# Side-chain replacements in an antibody Fv modelled against an ester cyclase

The target was an ester cyclase from Actinomycetes, and the sequence used may represent a single domain.

Target sequence: MTMDSPQKAAIAQAWARAWDDGDVDALDDLLAPGFTRRTQGSKTSLSADELKKEIRATREAFPDLVTTIDEIVLDGDRVAIFWTSTGTHQAELLGIPATRRKVVTYGSNLCTLSDGKLTDERVTWDPRHLLTALGISTVRHD

Starting Fv: VH: DVQLQESGPSLVKPSQTLSLTCSVTGDSKNILGWSWIRKFPGNRLEYMGYVLKSGSADYNPSLKSRISITRDTSKNQYYLDLNSVTTEDTATYYCANLKLSYWGQGTLVTVSA VL: DIVLTQSPATLSVTPGNSVSLSCRASQSVGNFVHWYQQKSHESPRLLIKAASQLMSGIPSRFSGSGSGTDFTLSINSVETEDFGMYFCQQNEGSPYTFGGGTKLEIK

This is the structural model for those sequences.
Amino acid sequence: MTMDSPQKAAIAQAWARAWDDGDVDALDDLLAPGFTRRTQGSKTSLSADELKKEIRATREAFPDLVTTIDEIVLDGDRVAIFWTSTGTHQAELLGIPATRRKVVTYGSNLCTLSDGKLTDERVTWDPRHLLTALGISTVRHD
Amino acid sequence: DVQLQESGPSLVKPSQTLSLTCSVTGDSKNILGWSWIRKFPGNRLEYMGYVLKSGSADYNPSLKSRISITRDTSKNQYYLDLNSVTTEDTATYYCANLKLSYWGQGTLVTVSA
Amino acid sequence: DIVLTQSPATLSVTPGNSVSLSCRASQSVGNFVHWYQQKSHESPRLLIKAASQLMSGIPSRFSGSGSGTDFTLSINSVETEDFGMYFCQQNEGSPYTFGGGTKLEIK
């Protein structure tokens, strides 16, 4: 991943502190007042405080969570973040008790900047690997 | 800003239980699990197991009849008990976080009559 | 157990030259391989996580590549401070395992 601008570096730093280290208040340096996050296809959005709670819950379900930023693209006030997350399923998630299986997920976030802070974020991610690891969806080979 | 420190005996007799403590200082509220690793003479590393903040633990099968890893979150301490030791358990013992990015300094434990 | 085989066991290099260290897994481990450096009388230091992600504070002359069963740690223009032991570690399967190590030494 390239950090060829101060803005990309600031995004990557706050992201790593929050998701990888659990320091969710690092997002205060990244997120504007009134920030909203929405997963593609969902009719609900999360506030910054709700996102912090989601990060904590995700880390408890995957205590070894590692998030890699594959690329950050800046174009004017638009930011695209491409990422990979990995972790071991160690607590109840979606009603499924810990399976101890490794999970890899891929996704991207499309965000808008104002005054160097993100005002909104739309997340698109591929749930297939997670669902397969949890035993909710599998591909049979027999 | 997390520091880990192993403590316990440096000499243990065969057949006894080796008991070590990992004391964690600094801001550890975001660390969700703790590991024990040992390094034998000759530079071979062995992952011994981990305990999560929840108390759930998992152990290397080669040790599972002899090992217990536990925690006391009120003291911010994590413990290794290894029963029925032999001279082959002589090693430097490390505690680390679950991701193995923070390590203690290590403590040499010699098993000898 | 997933066996990680590191080669070579010892690698002698003149400072300034570049090297590659190999780690081969006995079965696929996805990208769940991590690289550590251990110098004499020190604790292991995590260099690279998840095959290729360089840890903060690690010099950019270090890089990692590979997936599945074959992994490589590369050091461009080795410096005198780089000499020591290098270990790969996998956490795809239980138990987690380490490779036997590669000793990087001055030629």
């Amino acid at each position: 991943m390239t950090m060829d601008s101060p803005q990309k570096a600031a995004i990557a730093q706050a992201w790593a502190r929050a998701w990888d280290d659990g320091d969710v208040d690092a997002l205060d340096d990244l997120l504007a007042p009134g920030f909203t996050r929405r997963t593609q296809g969902s009719k609900t959005s999360l506030s910054a405080d709700e996102l912090k709670k989601e990060i904590r819950a995700t880390r408890e379900a995957f205590p070894d969570l590692v998030t890699t930023i594959d690329e950050i693209v800046l174009d004017g006030d638009r930011v695209a973040i491409f990422w990979t997350s990995t972790g071991t399923h160690q607590a109840e998630l979606l009603g499924i008790p810990a399976t101890r299986r490794k999970v890899v997920t891929y996704g991207s976030n499309l965000c808008t900047l104002s005054d160097g802070k993100l005002t909104d974020e739309r997340v698109t991610w591929d749930p297939r690997h997670l669902l397969t690891a949890l035993g909710i969806s599998t591909v049979r080979h027999d | 800003d997390v520091q880990l420190q192993e403590s316990g005996p440096s000499l243990v007799k065969p057949s006894q239980t080796l008991s070590l403590t990992c004391s964690v200082t600094g801001d550890s509220k975001n660390i969700l699990g703790w590991s024990w690793i040992r390094k034998f003479p000759g530079n071979r590393l062995e992952y011994m197991g981990y305990v999560l903040k929840s108390g759930s633990a998992d152990y290397n099968p080669s040790l599972k009849s002899r090992i217990s890893i536990t925690r006391d979150t009120s003291k911010n301490q994590y413990y290794l008990d290894l029963n029925s030791v032999t001279t082959e358990d002589t090693a430097t013992y490390y505690c680390a976080n679950l991701k193995l990015s923070y390590w203690g300094q290590g403590t040499l434990v010699t098993v000898s009559a | 157990d997933i066996v990680l085989t590191q080669s070579p066991a010892t690698l002698s290099v003149t400072p300034g030259n570049s090297v590659s260290l190999s780690c081969r897994a006995s079965q696929s481990v996805g990208n769940f391989v991590h690289w550590y450096q251990q110098k004499s009388h020190e604790s292991p230091r995590l260099l690279i996580k998840a095959a290729s992600q360089l840890m903060s504070g690690i010099p950019s002359r270090f890089s990692g590549s590979g997936s599945g069963t074959d992994f490589t740690l590369s050091i461009n223009s080795v410096e005198t401070e780089d000499f020591g032991m290098y270990f790969c570690q996998q956490n795809e399967g239980s138990p987690y395992t380490f490779g036997g190590g590669t000793k990087l030494e001055i030629k």

The modelled site spanned helical residues, including D20, D21, R59 and E60, loop residues such as P63, D64, L65 and Q90, and a strand surface bearing V66, T68, D70, T86, R100, K102 and V104.

Fv residues are labelled VH or VL and numbered sequentially along each chain; unlabelled residues belong to the target. All structures and binding changes were computed, with none measured experimentally. Each design was built on and compared with the baseline, the best sequence up to that point.

## VL E92->M

This CDR-L3 replacement was predicted to boost binding and was carried forward. VL E92 had only grazed K102, whereas methionine lay against K102 and V104. A flexible nonpolar chain probably suited the valine and the hydrocarbon stem of the lysine better than a carboxylate did.

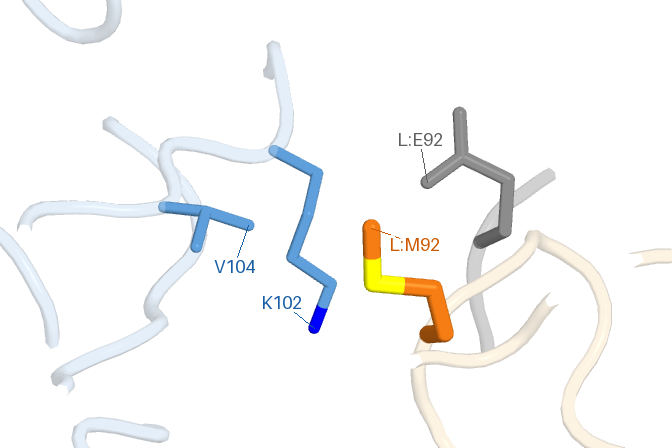
VL E92->M beside K102 and V104, with the old side chain in gray, the new one in orange and target residues in blue. Each close-up shows one of several predicted models, with close polar atoms joined by dashes; the description keeps to bonds found in a majority of the models.

## VH L52->R

Arginine at this CDR-H2 position was predicted to diminish binding sharply, so leucine stayed. VH L52 had rested against P63 and Q90. The variant could not be placed reliably on the target, leaving its contacts unknown, but a long, charged side chain plausibly fitted poorly beside the nonpolar proline ring.

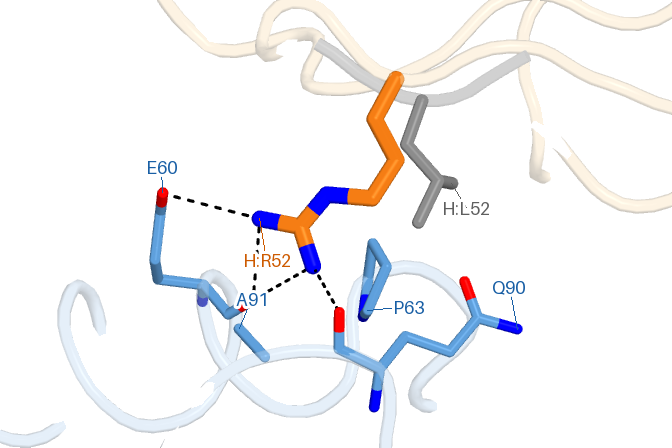
VH L52->R with target residues E60, P63, Q90 and A91.

## VL F32->K

This CDR-L1 replacement was predicted to diminish binding greatly and was discarded. VL F32 had covered V66 and T86, and the lysine variant yielded no dependable binding geometry. The likely cost was exchanging a hydrophobic ring for a charge that would be hard to bury against that surface.

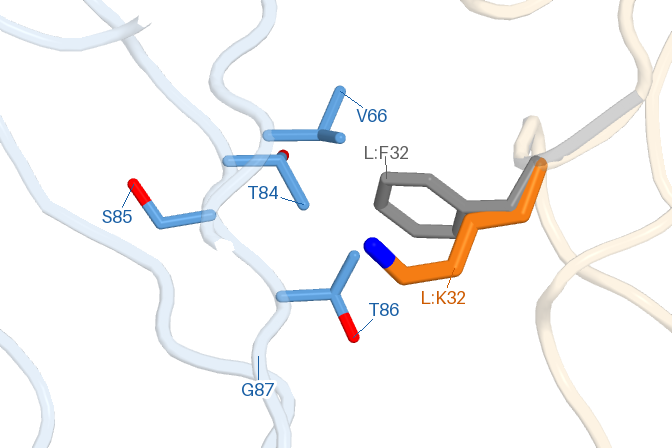
VL F32->K laid onto the earlier design's pose, near V66, T84, S85 and T86.

## VL G30->L

Leucine here in CDR-L1 was predicted to boost binding, and the design became the baseline. Glycine had made no consistent contact, while VL L30 reached V104, and neighbouring VL N31 settled against T68. Added hydrophobic coverage of the valine probably contributed to the gain.

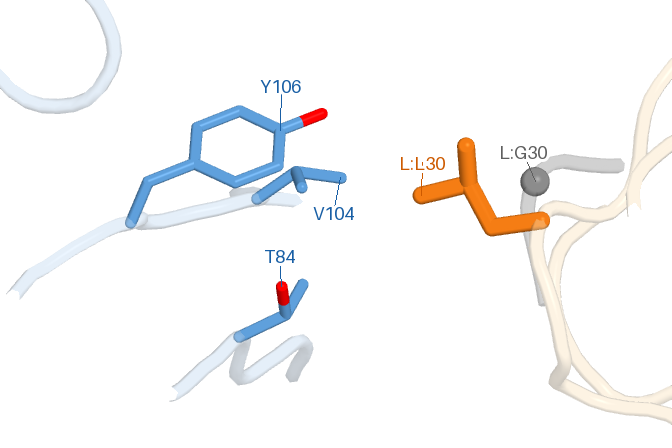
VL G30->L with target residues T84, V104 and Y106.

## VL Q53->R

This CDR-L2 replacement was predicted to leave binding about the same and was not retained. VL Q53 had lightly brushed T67 and T68. Arginine contacted A16 and formed salt bridges with D20 and D21, but VL K49 lost its bridge to D20 and VL N31 its packing against T68. The gains and losses appeared to cancel.

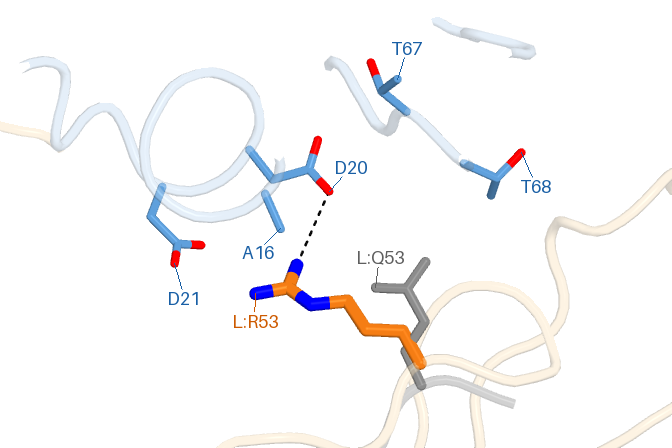
VL Q53->R among A16, D20, D21, T67 and T68.

## VL N31->H + VL K49->Y

Together, these replacements were predicted to diminish binding, and neither was kept. VL H31 remained against T68 without the hydrogen bond that asparagine had made. In the framework, the salt bridge from VL K49 to D20 gave way to faint tyrosine contacts with A16, D20, V66 and T67. Losing the charge pair was a plausible cause, although the two effects were not separated.

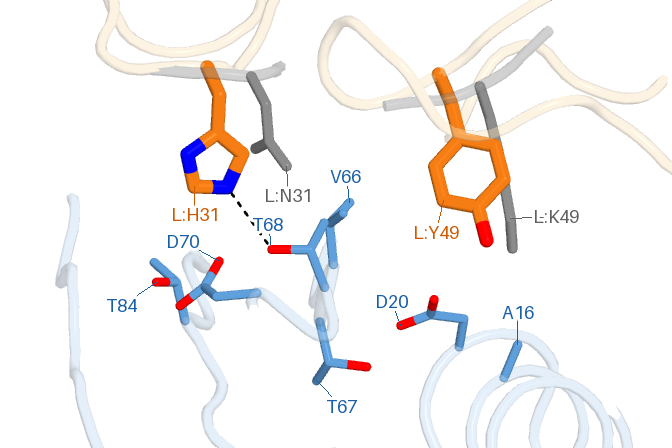
VL N31->H + VL K49->Y with target residues including D20, V66, T67 and T68.

## VL K49->H + VL M92->Y

This pair was predicted to diminish binding, leaving the baseline in place. VL H49 lay against V66 instead of pairing with D20, and VL Y92 met K102, whereas methionine in the baseline had met V104. VH K99 also lost its packing against L65. Histidine, mostly uncharged at neutral pH, was probably a poor substitute for lysine opposite an aspartate, but the tyrosine may have shared responsibility.

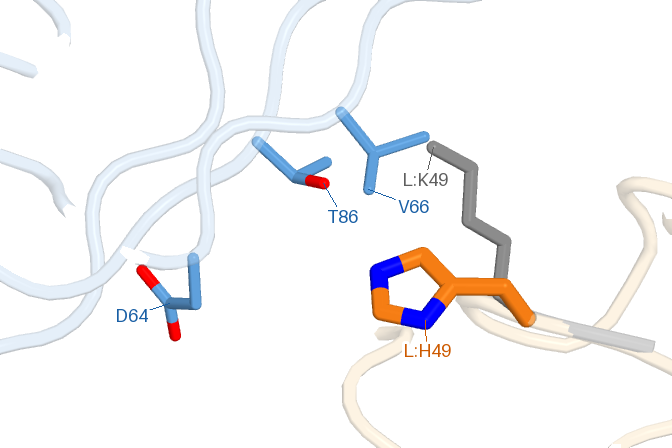
VL K49->H near D64, V66 and T86, with the old binder laid onto the new pose.

## VL Y96->F

Removing this CDR-L3 hydroxyl was predicted to diminish binding, so tyrosine was retained. VL Y96 had hydrogen-bonded to D64, which phenylalanine only skimmed. Because the side chains differ by the hydroxyl alone, the result suggested that a donor facing the carboxylate was useful in this baseline.

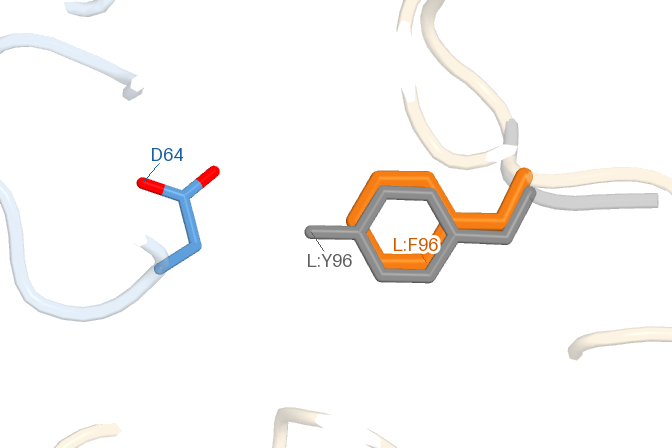
VL Y96->F beside target residue D64.

## VL N31->Y

Predicted binding was essentially unchanged by this CDR-L1 replacement, which was not adopted. Tyrosine preserved the packing against T68 but gave up the hydrogen bond. That bond therefore seemed dispensable or readily offset, which pointed tentatively to VL K49->Y as the costlier partner of the earlier VL N31->H.

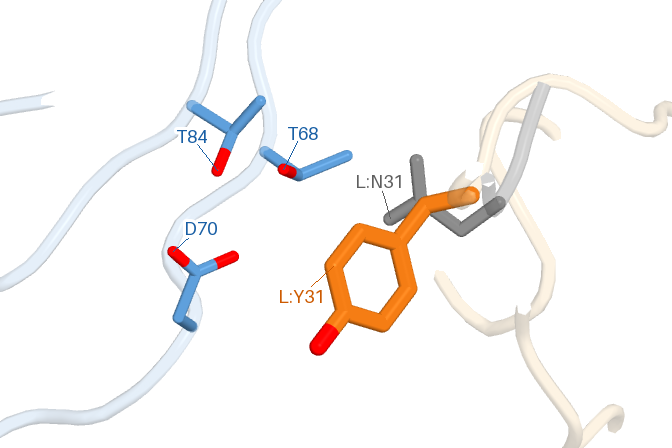
VL N31->Y with target residues T68, D70 and T84.

## VH S56->D

Aspartate at this CDR-H2 position was predicted to make little difference to binding, and serine stayed. VH S56 had hydrogen-bonded to R100, whereas aspartate made only marginal contact with Q90 and R100. Placing an acid near the arginine was not enough to produce a salt bridge in the model.

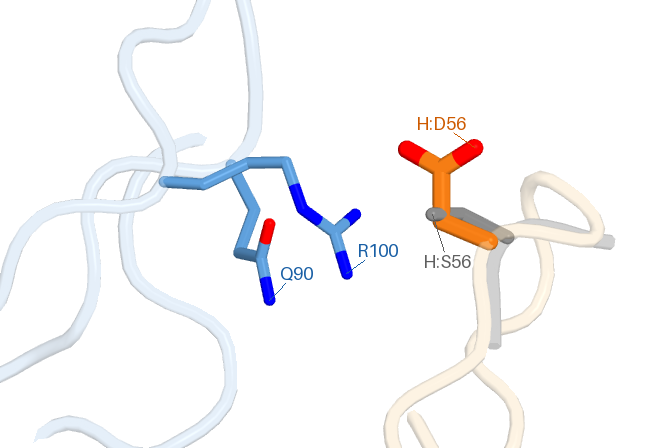
VH S56->D beside Q90 and R100.

## VH A57->P + VL N31->K

The combination was predicted to boost binding, and both replacements entered the baseline. In CDR-H2, VH A57 had scarcely reached R100, while proline accepted a hydrogen bond from it through the backbone. VL K31 stayed against T68 and traded the hydrogen bond there for a salt bridge with D70. VL F32 also gained contact with T68. Proline may have steadied its loop while lysine supplied a complementary charge, but neither was tested alone.

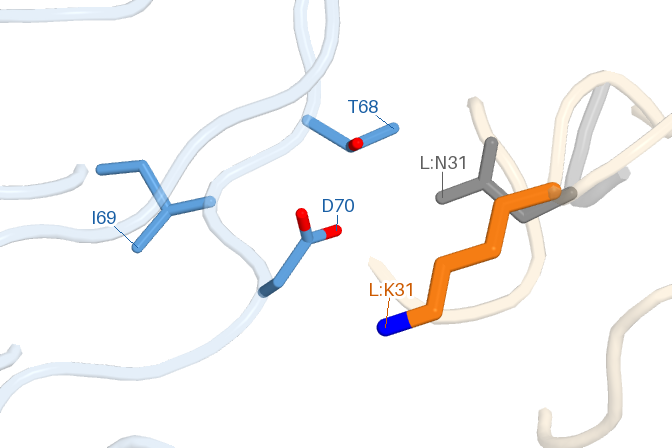
VL N31->K with target residues T68, I69 and D70.

## VH Y50->V + VL L30->D

These replacements were predicted to diminish binding and were dropped. VH Y50 in CDR-H2 had hydrogen-bonded to Q90, whereas valine made no persistent contact. VL D30 gave up leucine's packing against V104 and merely brushed T84 and Y106. The salt bridge from VH D58 to R100 and the packing of VH K99 against L65 also disappeared. With polar and hydrophobic contacts lost together, either replacement could have been responsible.

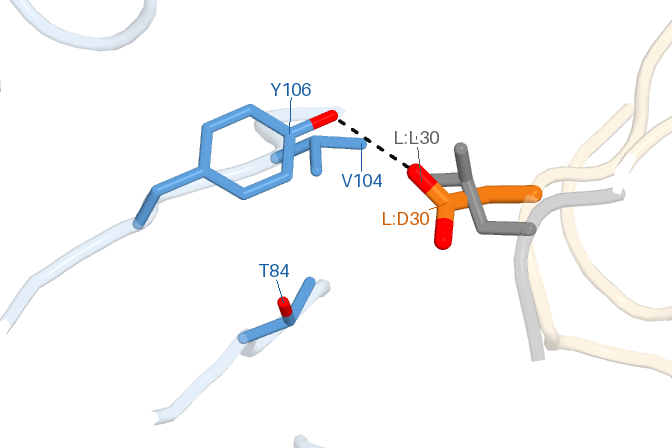
VL L30->D near T84, V104 and Y106.

## VH L32->Y

Tyrosine at this CDR-H1 position was predicted to diminish binding, and the baseline stood. Leucine had lain against R59 and P63, and tyrosine extended that contact to E60. However, VH N30 lost its backbone hydrogen bond with R59, and VH K99 its packing against L65. The bulkier ring may have gained surface at the expense of nearby interactions.

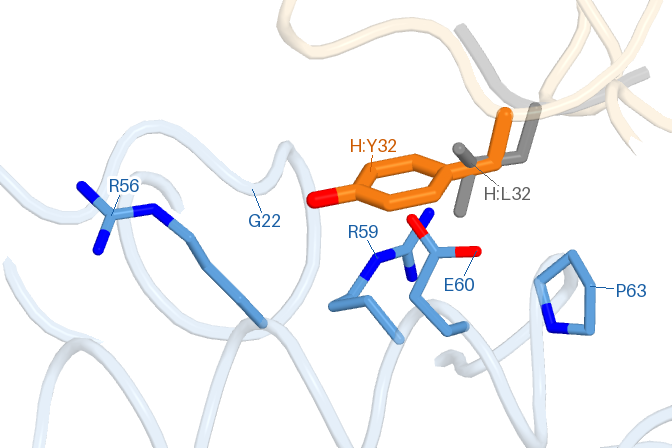
VH L32->Y among G22, R56, R59, E60 and P63.

## VH D58->W

This CDR-H2 replacement was predicted to leave binding roughly level and was not carried forward. A salt bridge with R100 became a glancing tryptophan contact, and VH K99 again lost its packing against L65. The contacts did not explain why these losses were tolerated.

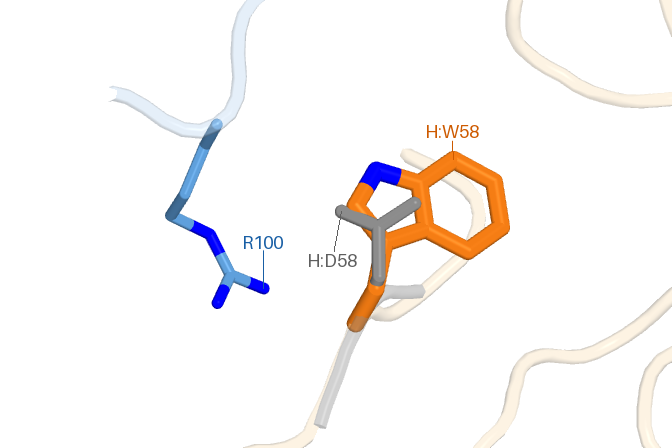
VH D58->W beside target residue R100.

## VL F32->L

Leucine at this CDR-L1 position was predicted to boost binding and was kept. Phenylalanine had spread across V66, T68, T84, S85 and T86, whereas leucine held only V66 and T86. VL M92 also lost its contact with V104, and VL Y96 its hydrogen bond to D64, so the contacts alone did not account for the gain. Taken with the lysine result, it suggested that the position needed hydrophobic character but no aromatic ring.

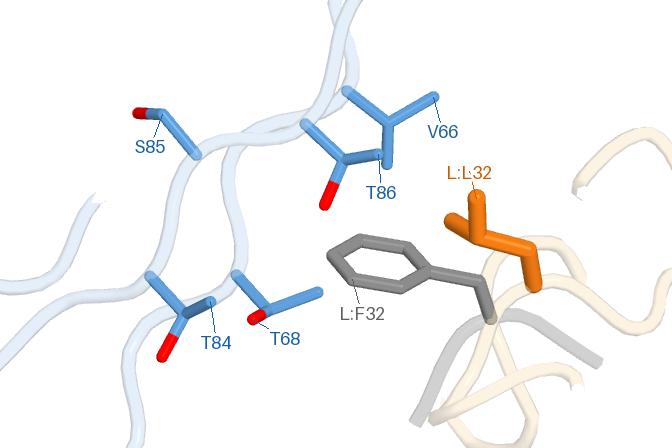
VL F32->L with V66, T68, T84, S85 and T86.

## VH A57->P + VL G30->L + VL N31->K + VL F32->L + VL E92->M

The best design combined these replacements, which together were predicted to boost binding greatly over the starting Fv.

Final Fv: VH: DVQLQESGPSLVKPSQTLSLTCSVTGDSKNILGWSWIRKFPGNRLEYMGYVLKSGSPDYNPSLKSRISITRDTSKNQYYLDLNSVTTEDTATYYCANLKLSYWGQGTLVTVSA VL: DIVLTQSPATLSVTPGNSVSLSCRASQSVLKLVHWYQQKSHESPRLLIKAASQLMSGIPSRFSGSGSGTDFTLSINSVETEDFGMYFCQQNMGSPYTFGGGTKLEIK

Its interface was modelled with confidence. VL K49 paired with both D20 and D21, and VL S52 hydrogen-bonded to the backbone of M1. The contacts seen when VH P57, VL K31 and VL M92 were introduced were not among the main ones in this model, so their final roles remained uncertain.

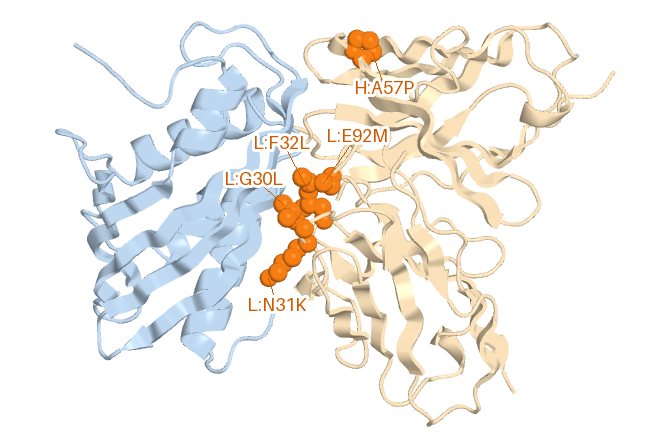
The final complex, with the target in pale blue, the Fv in pale orange and side chains that differ from the start as orange spheres.

## What the predictions favored

On the strand surface, the predictions favored aliphatic side chains: VL L30 against V104, and VL L32 against V66 and T86. Methionine was also preferred to glutamate at nearby VL position 92. Around P63, they favored keeping VH L32 and VH L52. VH L98 and VH K99 engaged the same target loop, and VH N30 and VL N91 made backbone hydrogen bonds with R59 and K102, respectively, but these positions were never varied.

Among polar contacts, the models supported a positive charge opposite D20, supplied by VL K49, and hydrogen bonding from VH Y50 to Q90, although both inferences rested on paired replacements. VH P57 and VL K31 were likewise favored only as a pair. Tyrosine was preferred to phenylalanine at VL position 96, even though its bond to D64 did not persist.

The clearest choices to avoid were long, positively charged side chains in place of the hydrophobic residues at VH position 52 and VL position 32, followed by tyrosine at VH position 32. Extra contacts brought no predicted benefit at VH position 32 or VL position 53, where they came at the cost of existing interactions.